An arginine on one of the target's strands stood out at this site, with asparagine, methionine and glutamine side chains from the binder's first helix all gathered against it. The target was a CD-NTase-associated protein 12/Pycsar effector protein TIR domain-containing protein from Chryseobacterium taklimakanense, possibly a single domain of it, and the binder was a 94-residue minibinder.

Target sequence: MQSPDPALIFEQNTDKTRVLVTGNTPGISELLTKIIDFCGKDLDYIFADGHSRSVGSDFLILELNDASTAGNFRPTVVFIATENSNDDFSGVLRNIVAGGILIYNENDGNVANAVDLSENYFRKLPYAKPETNGNYLKTEIGDIPVNFDPKIMAHIDGARLFCQQFGIMEEDFYEGLASL

Starting design: MSEKEKKSLMQEAFNLLNKEMEKKQEQIIFPNHKQFKLIQKFWEEFGEAVKNGASQEKLEELLNQFVKDMKEEGFEFSKEFIEEFLKIIKKYHS

That arginine was Arg123, and the binder's first helix also lay against the neighbouring Tyr121 and Phe122. A binder loop then passed the target's Gln164 and Met169, and the second helix covered a surface that included Thr17, Phe59, Thr76 and Ile101. All structures and effects on binding described here came from computation, not from experiment.

## Ile28Gly

Ile28, in the binder loop after the first helix, rested against the target's Met169, and the first mutation removed its side chain. The predicted effect was positive, and Gly28 was carried forward. Glycine only grazed Met169, so the contacts did not explain the gain. It may have allowed the loop a more comfortable backbone conformation.

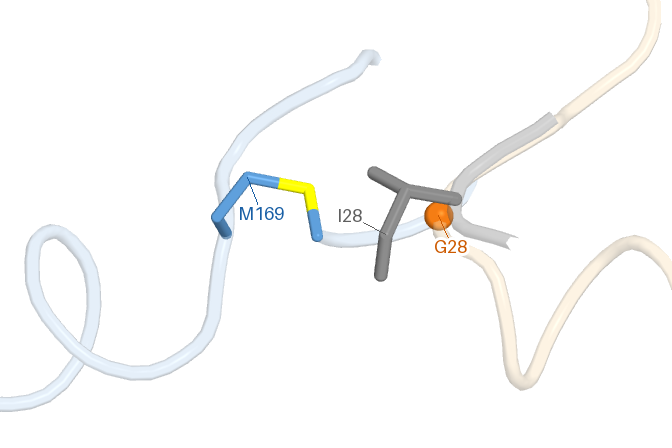
Ile28Gly beside Met169, with the old side chain in gray, the new residue in orange and the target in blue. The close-ups each come from a single predicted structure, whose polar contacts are dashed; only those that persist from model to model count as bonds in the text.

## Phe30His

In the same loop, the binder's Phe30 lay against the target's Gln164, Gln165 and Met169, and was changed to histidine. Predicted affinity stayed about the same, so phenylalanine remained. His30 kept only the contact with Gln164, which suggested that a smaller, more polar ring could serve here without reaching Met169.

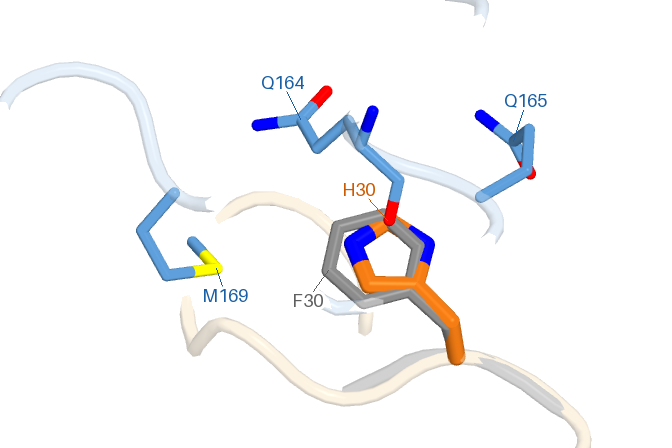
Phe30His, shown with target residues Gln164, Gln165 and Met169.

## Gln25Ile

Gln25, on the binder's first helix, hydrogen-bonded to the target's Arg123 and Gln164. Replacing it with isoleucine was expected to reduce affinity, and the variant was dropped. Ile25 still leaned on Gln164, but a hydrocarbon side chain cannot form hydrogen bonds, and leaving Arg123 without this polar partner was the likely cost.

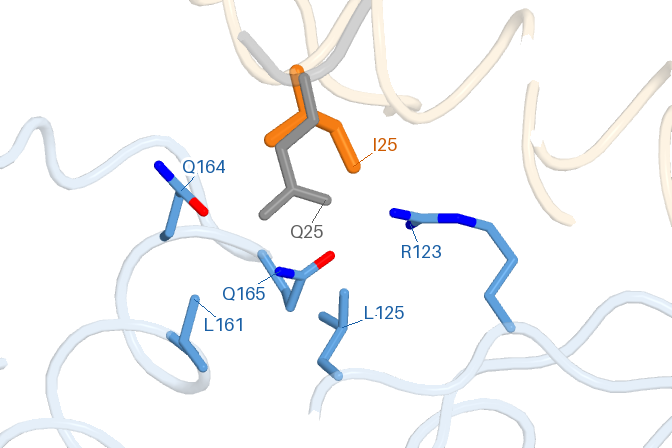
Gln25Ile among the target's Arg123, Leu125, Leu161, Gln164 and Gln165.

## Phe36Ser

On the second helix, the binder's Phe36 nestled against the target's Thr17, Phe59, Thr76 and Ile101. Serine in its place brought a large predicted loss and was not kept. The variant could not be placed reliably on the target, so there were no new contacts to read. Presumably a small hydroxyl side chain left bare the largely nonpolar patch that the ring had covered.

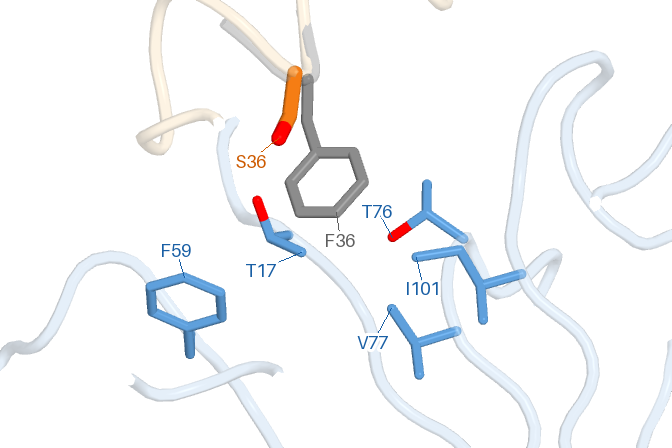
Phe36Ser, with the target's Thr17, Phe59, Thr76, Val77 and Ile101.

## Gln25Asp

The binder's Gln25, still hydrogen-bonded to the target's Arg123 and Gln164, was next mutated to aspartate. This variant was expected to be a stronger binder and became the best design so far, with Asp25 alongside Gly28. The carboxylate formed a salt bridge with Arg123, while the bond to Gln164 disappeared. Taken with the isoleucine result, this suggested that pairing with the arginine mattered most here, and that an opposite charge did it better than a neutral amide.

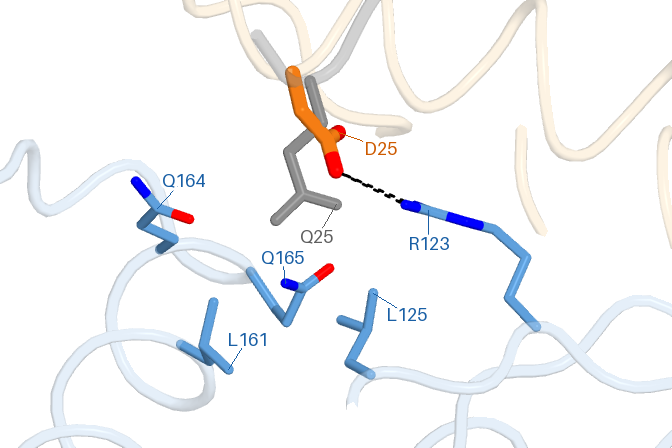
Gln25Asp, shown with target residues Arg123, Leu125, Leu161, Gln164 and Gln165.

## Phe36Ile

Isoleucine replaced the binder's Phe36, whose ring covered the target's Thr17, Phe59, Thr76 and Ile101. The predicted effect was strongly negative, and phenylalanine stayed. Ile36 reached only Thr17 and Phe59. Nearby, the binder's His33 traded its hydrogen bond to the Thr17 backbone for packing against that residue, Ile39 left the target's Gly99, and Gln40 gained a hydrogen bond to the target's Thr76. Being hydrophobic was apparently not enough, as the shorter, branched side chain seemed to underfill the patch and shift the helix.

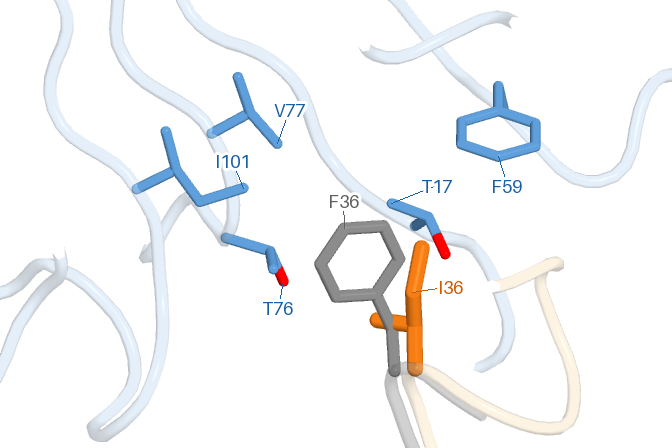
Phe36Ile in front of the target's Thr17, Phe59, Thr76, Val77 and Ile101.

## Phe36Met

The same binder phenylalanine, seated on the patch around the target's Phe59, was then exchanged for the unbranched methionine. This mutation was expected to reduce affinity sharply and was set aside. Met36 made only glancing contact with the target's Thr17, Phe59, Val77 and Gln165. A thin, flexible chain probably could not reproduce the broad, rigid face of a ring.

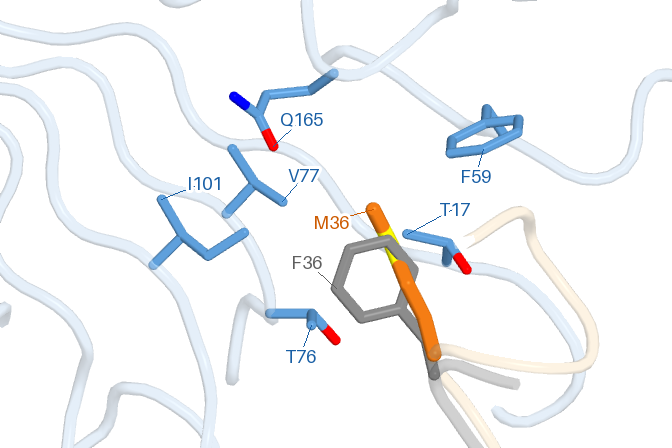
Phe36Met, with target residues Thr17, Phe59, Thr76, Val77, Ile101 and Gln165.

## Gln11Asp

Gln11, early in the binder's first helix, only brushed the target's Tyr121. Changing it to aspartate gave a predicted gain, and Asp11 joined Asp25 and Gly28 in the best design so far. The aspartate hydrogen-bonded to Tyr121, and farther away the binder's Lys37 picked up a hydrogen bond to the backbone of the target's Lys16. A carboxylate is a good acceptor for a tyrosine hydroxyl, so the local bond was the simplest explanation.

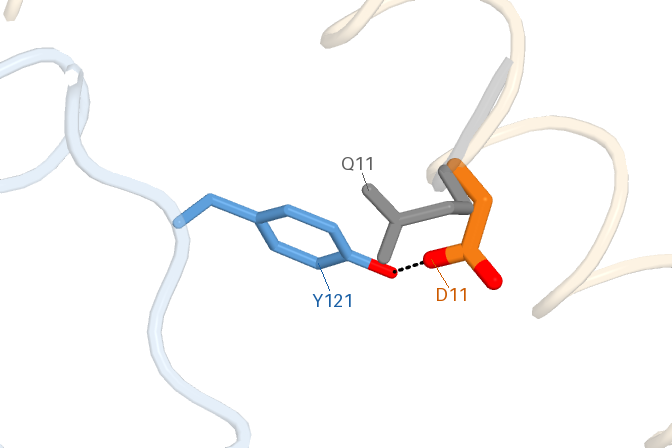
Gln11Asp next to the target's Tyr121.

## Asp11Lys

The next mutation reversed the charge of the binder's Asp11, the hydrogen-bond partner of the target's Tyr121, by putting lysine there. The result was expected to be a weaker binder, so aspartate was retained. Lys11 found no lasting contact with the target, and the bond from the binder's Lys37 to the target's Lys16 backbone went too. This fitted a preference for an acceptor facing the tyrosine, a role that lysine's charged amine cannot fill.

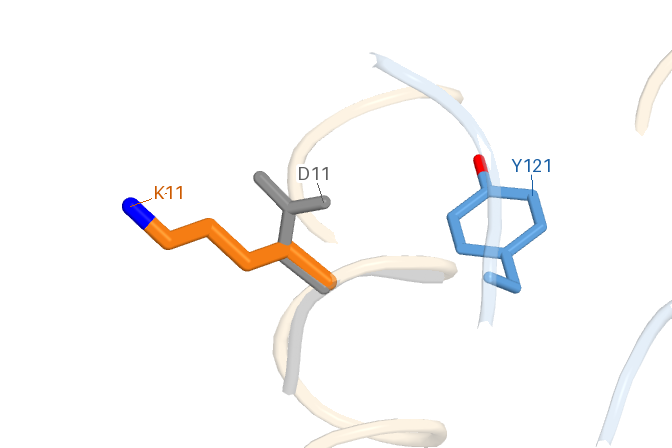
Asp11Lys, shown with Tyr121 of the target.

## Phe77Leu

Phe77 sat in a later binder loop, made no persistent contact with the target, and was mutated to leucine. The predicted effect was neutral, and the mutation was not adopted. Leu77 likewise stayed out of the interface, and it probably filled any structural role of the ring well enough.

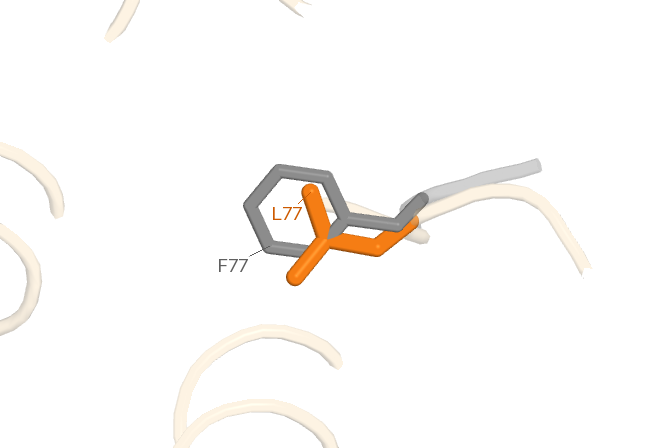
Phe77Leu, with no target residue near enough to be drawn.

## Phe14Ile

In the best design so far, Phe14 on the binder's first helix lay across the target's Gly99, Tyr121, Phe122 and Arg123. Isoleucine here produced a predicted loss and was discarded. Ile14 touched only Tyr121, the binder's Asp11 lost its hydrogen bond to that tyrosine, and its Lys37 lost contact with the target's Asp15 and the Lys16 backbone. The smaller, branched side chain may have changed how the binder sat, with effects beyond its own neighbourhood.

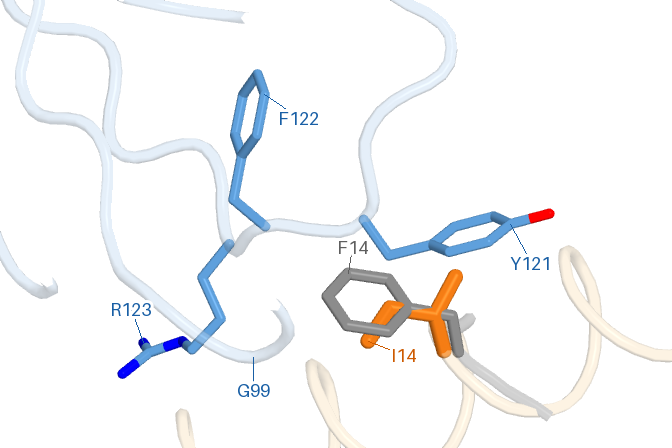
Phe14Ile among the target's Gly99, Tyr121, Phe122 and Arg123.

## Pro31Val

Pro31, in the loop leading to the binder's second helix, just skimmed the target's Gln165. With valine in its place, expected affinity was essentially unchanged, and proline stayed. Val31 touched Gln165 just as lightly, so the loop did not seem to depend on proline's rigidity.

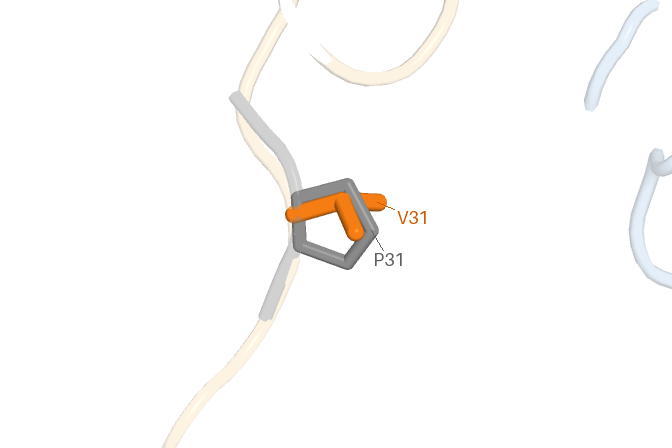
Pro31Val in close-up, where no target residue lies close enough to appear.

## Phe14Tyr

Tyrosine added a hydroxyl to the binder's Phe14, the ring that met the target's Gly99, Tyr121, Phe122 and Arg123. Neither a gain nor a loss was predicted, and phenylalanine was kept. Tyr14 rested on Tyr121 alone. The binder's Gln40 took over from its Trp43 against the target's Ala98, and its Lys37 let go of the Lys16 backbone. Isoleucine had also kept only Tyr121, so the direct contacts did not explain why the two differed. Retaining an aromatic ring, or the bond from Asp11 to Tyr121, may have been what counted.

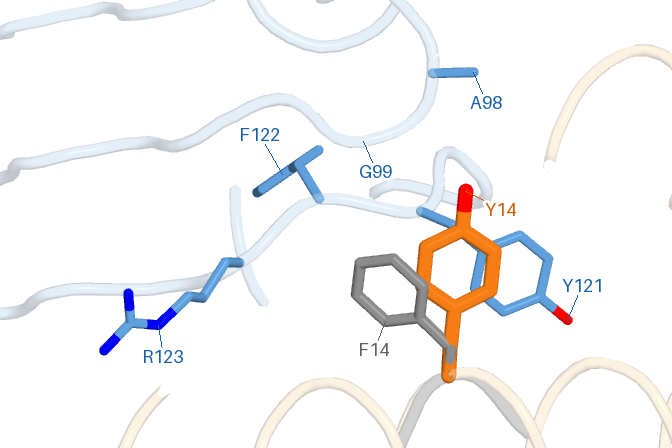
Phe14Tyr, with target residues Ala98, Gly99, Tyr121, Phe122 and Arg123.

## Phe36Trp

The binder's Phe36, by now in contact with the target's Val77 as well as Thr17, Phe59, Thr76 and Ile101, was enlarged to tryptophan. The variant was expected to bind about equally well and did not displace the best design so far. Trp36 covered nearly the same patch, with Gly100 in place of Val77, although the binder's Lys37 lost its bond to the target's Lys16 backbone. Set against serine, isoleucine and methionine, this pointed to a large, flat aromatic surface as the requirement.

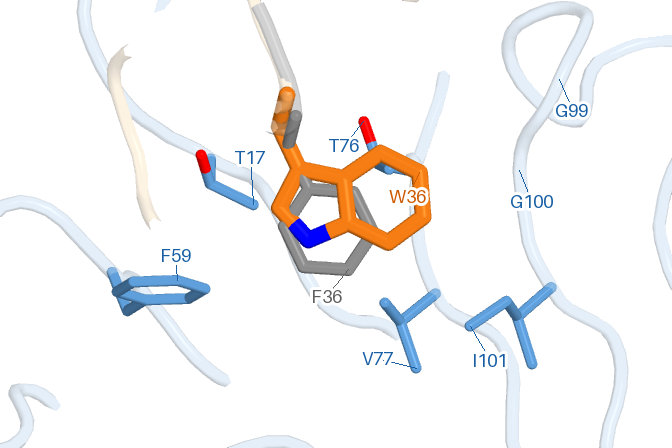
Phe36Trp beside the target's Thr17, Phe59, Thr76, Val77, Gly99, Gly100 and Ile101.

## Asp11Phe

Phenylalanine was substituted for the binder's Asp11, which hydrogen-bonded to the target's Tyr121. The predicted effect was negative, and Asp11 remained. Phe11 made only slight contact with the tyrosine, and the binder's Phe14 came away from the target's Arg123. As with lysine, the likely problem was giving up the hydrogen bond with little packing in return.

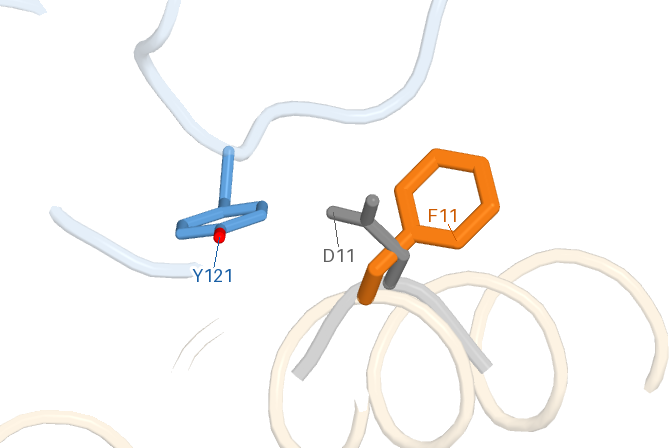
Asp11Phe alongside Tyr121 of the target.

## Phe14Trp

The binder's Phe14, against the target's Gly99, Tyr121, Phe122 and Arg123, was changed to tryptophan. Predicted affinity held level, so the best design so far stood. Trp14 preserved all of those contacts, and the binder's Asn18 gained a hydrogen bond to Arg123. The surface appeared to have room for a larger ring without rewarding it.

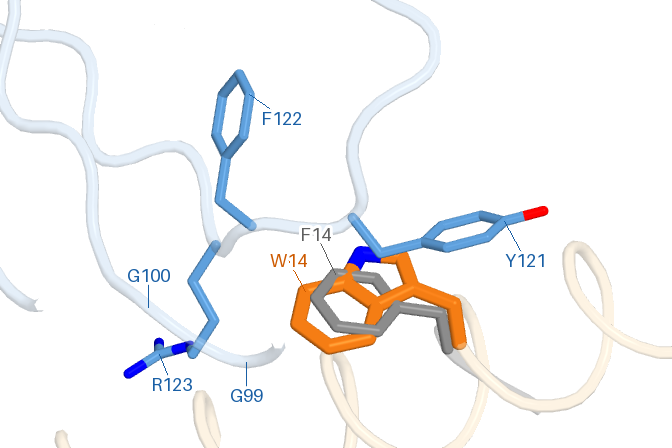
Phe14Trp, shown with the target's Gly99, Gly100, Tyr121, Phe122 and Arg123.

## Phe30Lys

Lysine replaced the binder's loop residue Phe30, which at this stage lay on the target's Gln164 and Met169. This was expected to reduce affinity and was not carried forward. Lys30 contacted only Gln164. Histidine had done the same without penalty, though in an earlier design, so losing Met169 was unlikely to be the whole reason. The missing ring or the added positive charge may have been responsible.

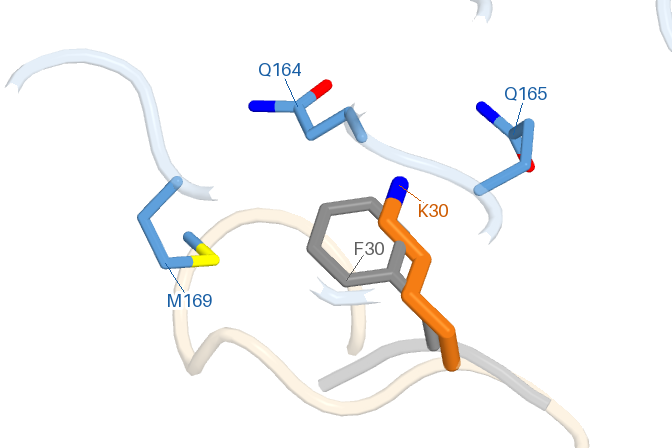
Phe30Lys near target residues Gln164, Gln165 and Met169.

## The final design and the target's preferences

The best design overall was the Gln11Asp variant, which also carried Gln25Asp and Ile28Gly. It was expected to be a much stronger binder than the starting design, and its interface was modelled with confidence.

Final design: MSEKEKKSLMDEAFNLLNKEMEKKDEQGIFPNHKQFKLIQKFWEEFGEAVKNGASQEKLEELLNQFVKDMKEEGFEFSKEFIEEFLKIIKKYHS

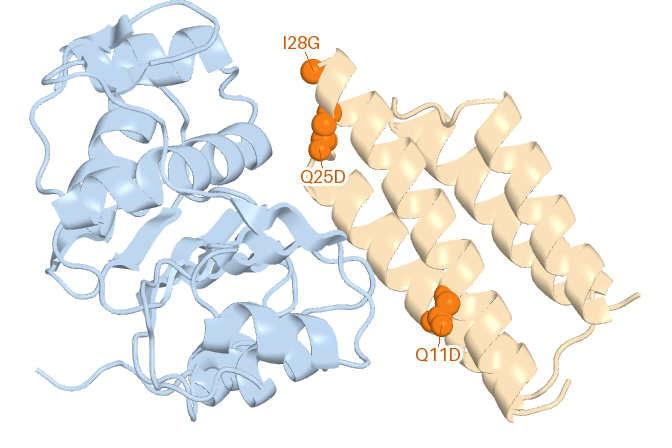
The whole final complex, with the target in pale blue, the binder in pale orange and the side chains that differ from the start as orange spheres.

The predictions favored an interface built on aromatic anchors. Binder position 36 was the most demanding of those tested, needing phenylalanine or tryptophan over the target's Thr17, Phe59, Thr76 and Ile101. Position 14, by the target's Tyr121, accepted phenylalanine, tyrosine or tryptophan, and position 30, by its Gln164, accepted phenylalanine or histidine. The binder's His33, Lys37 and Trp43, among others, also lined the modelled interface, but they were never varied and their importance went untested.

Around the anchors, the predictions favored short acidic side chains with a definite partner on the target: aspartate at binder position 11 for Tyr121, and at 25 for Arg123. They also preferred glycine to isoleucine at 28, and were indifferent to the mutations tried at 31 and 77. The choices to avoid were lysine or phenylalanine at 11, isoleucine at 14 or 25, lysine at 30 and, above all, a small or aliphatic side chain at 36.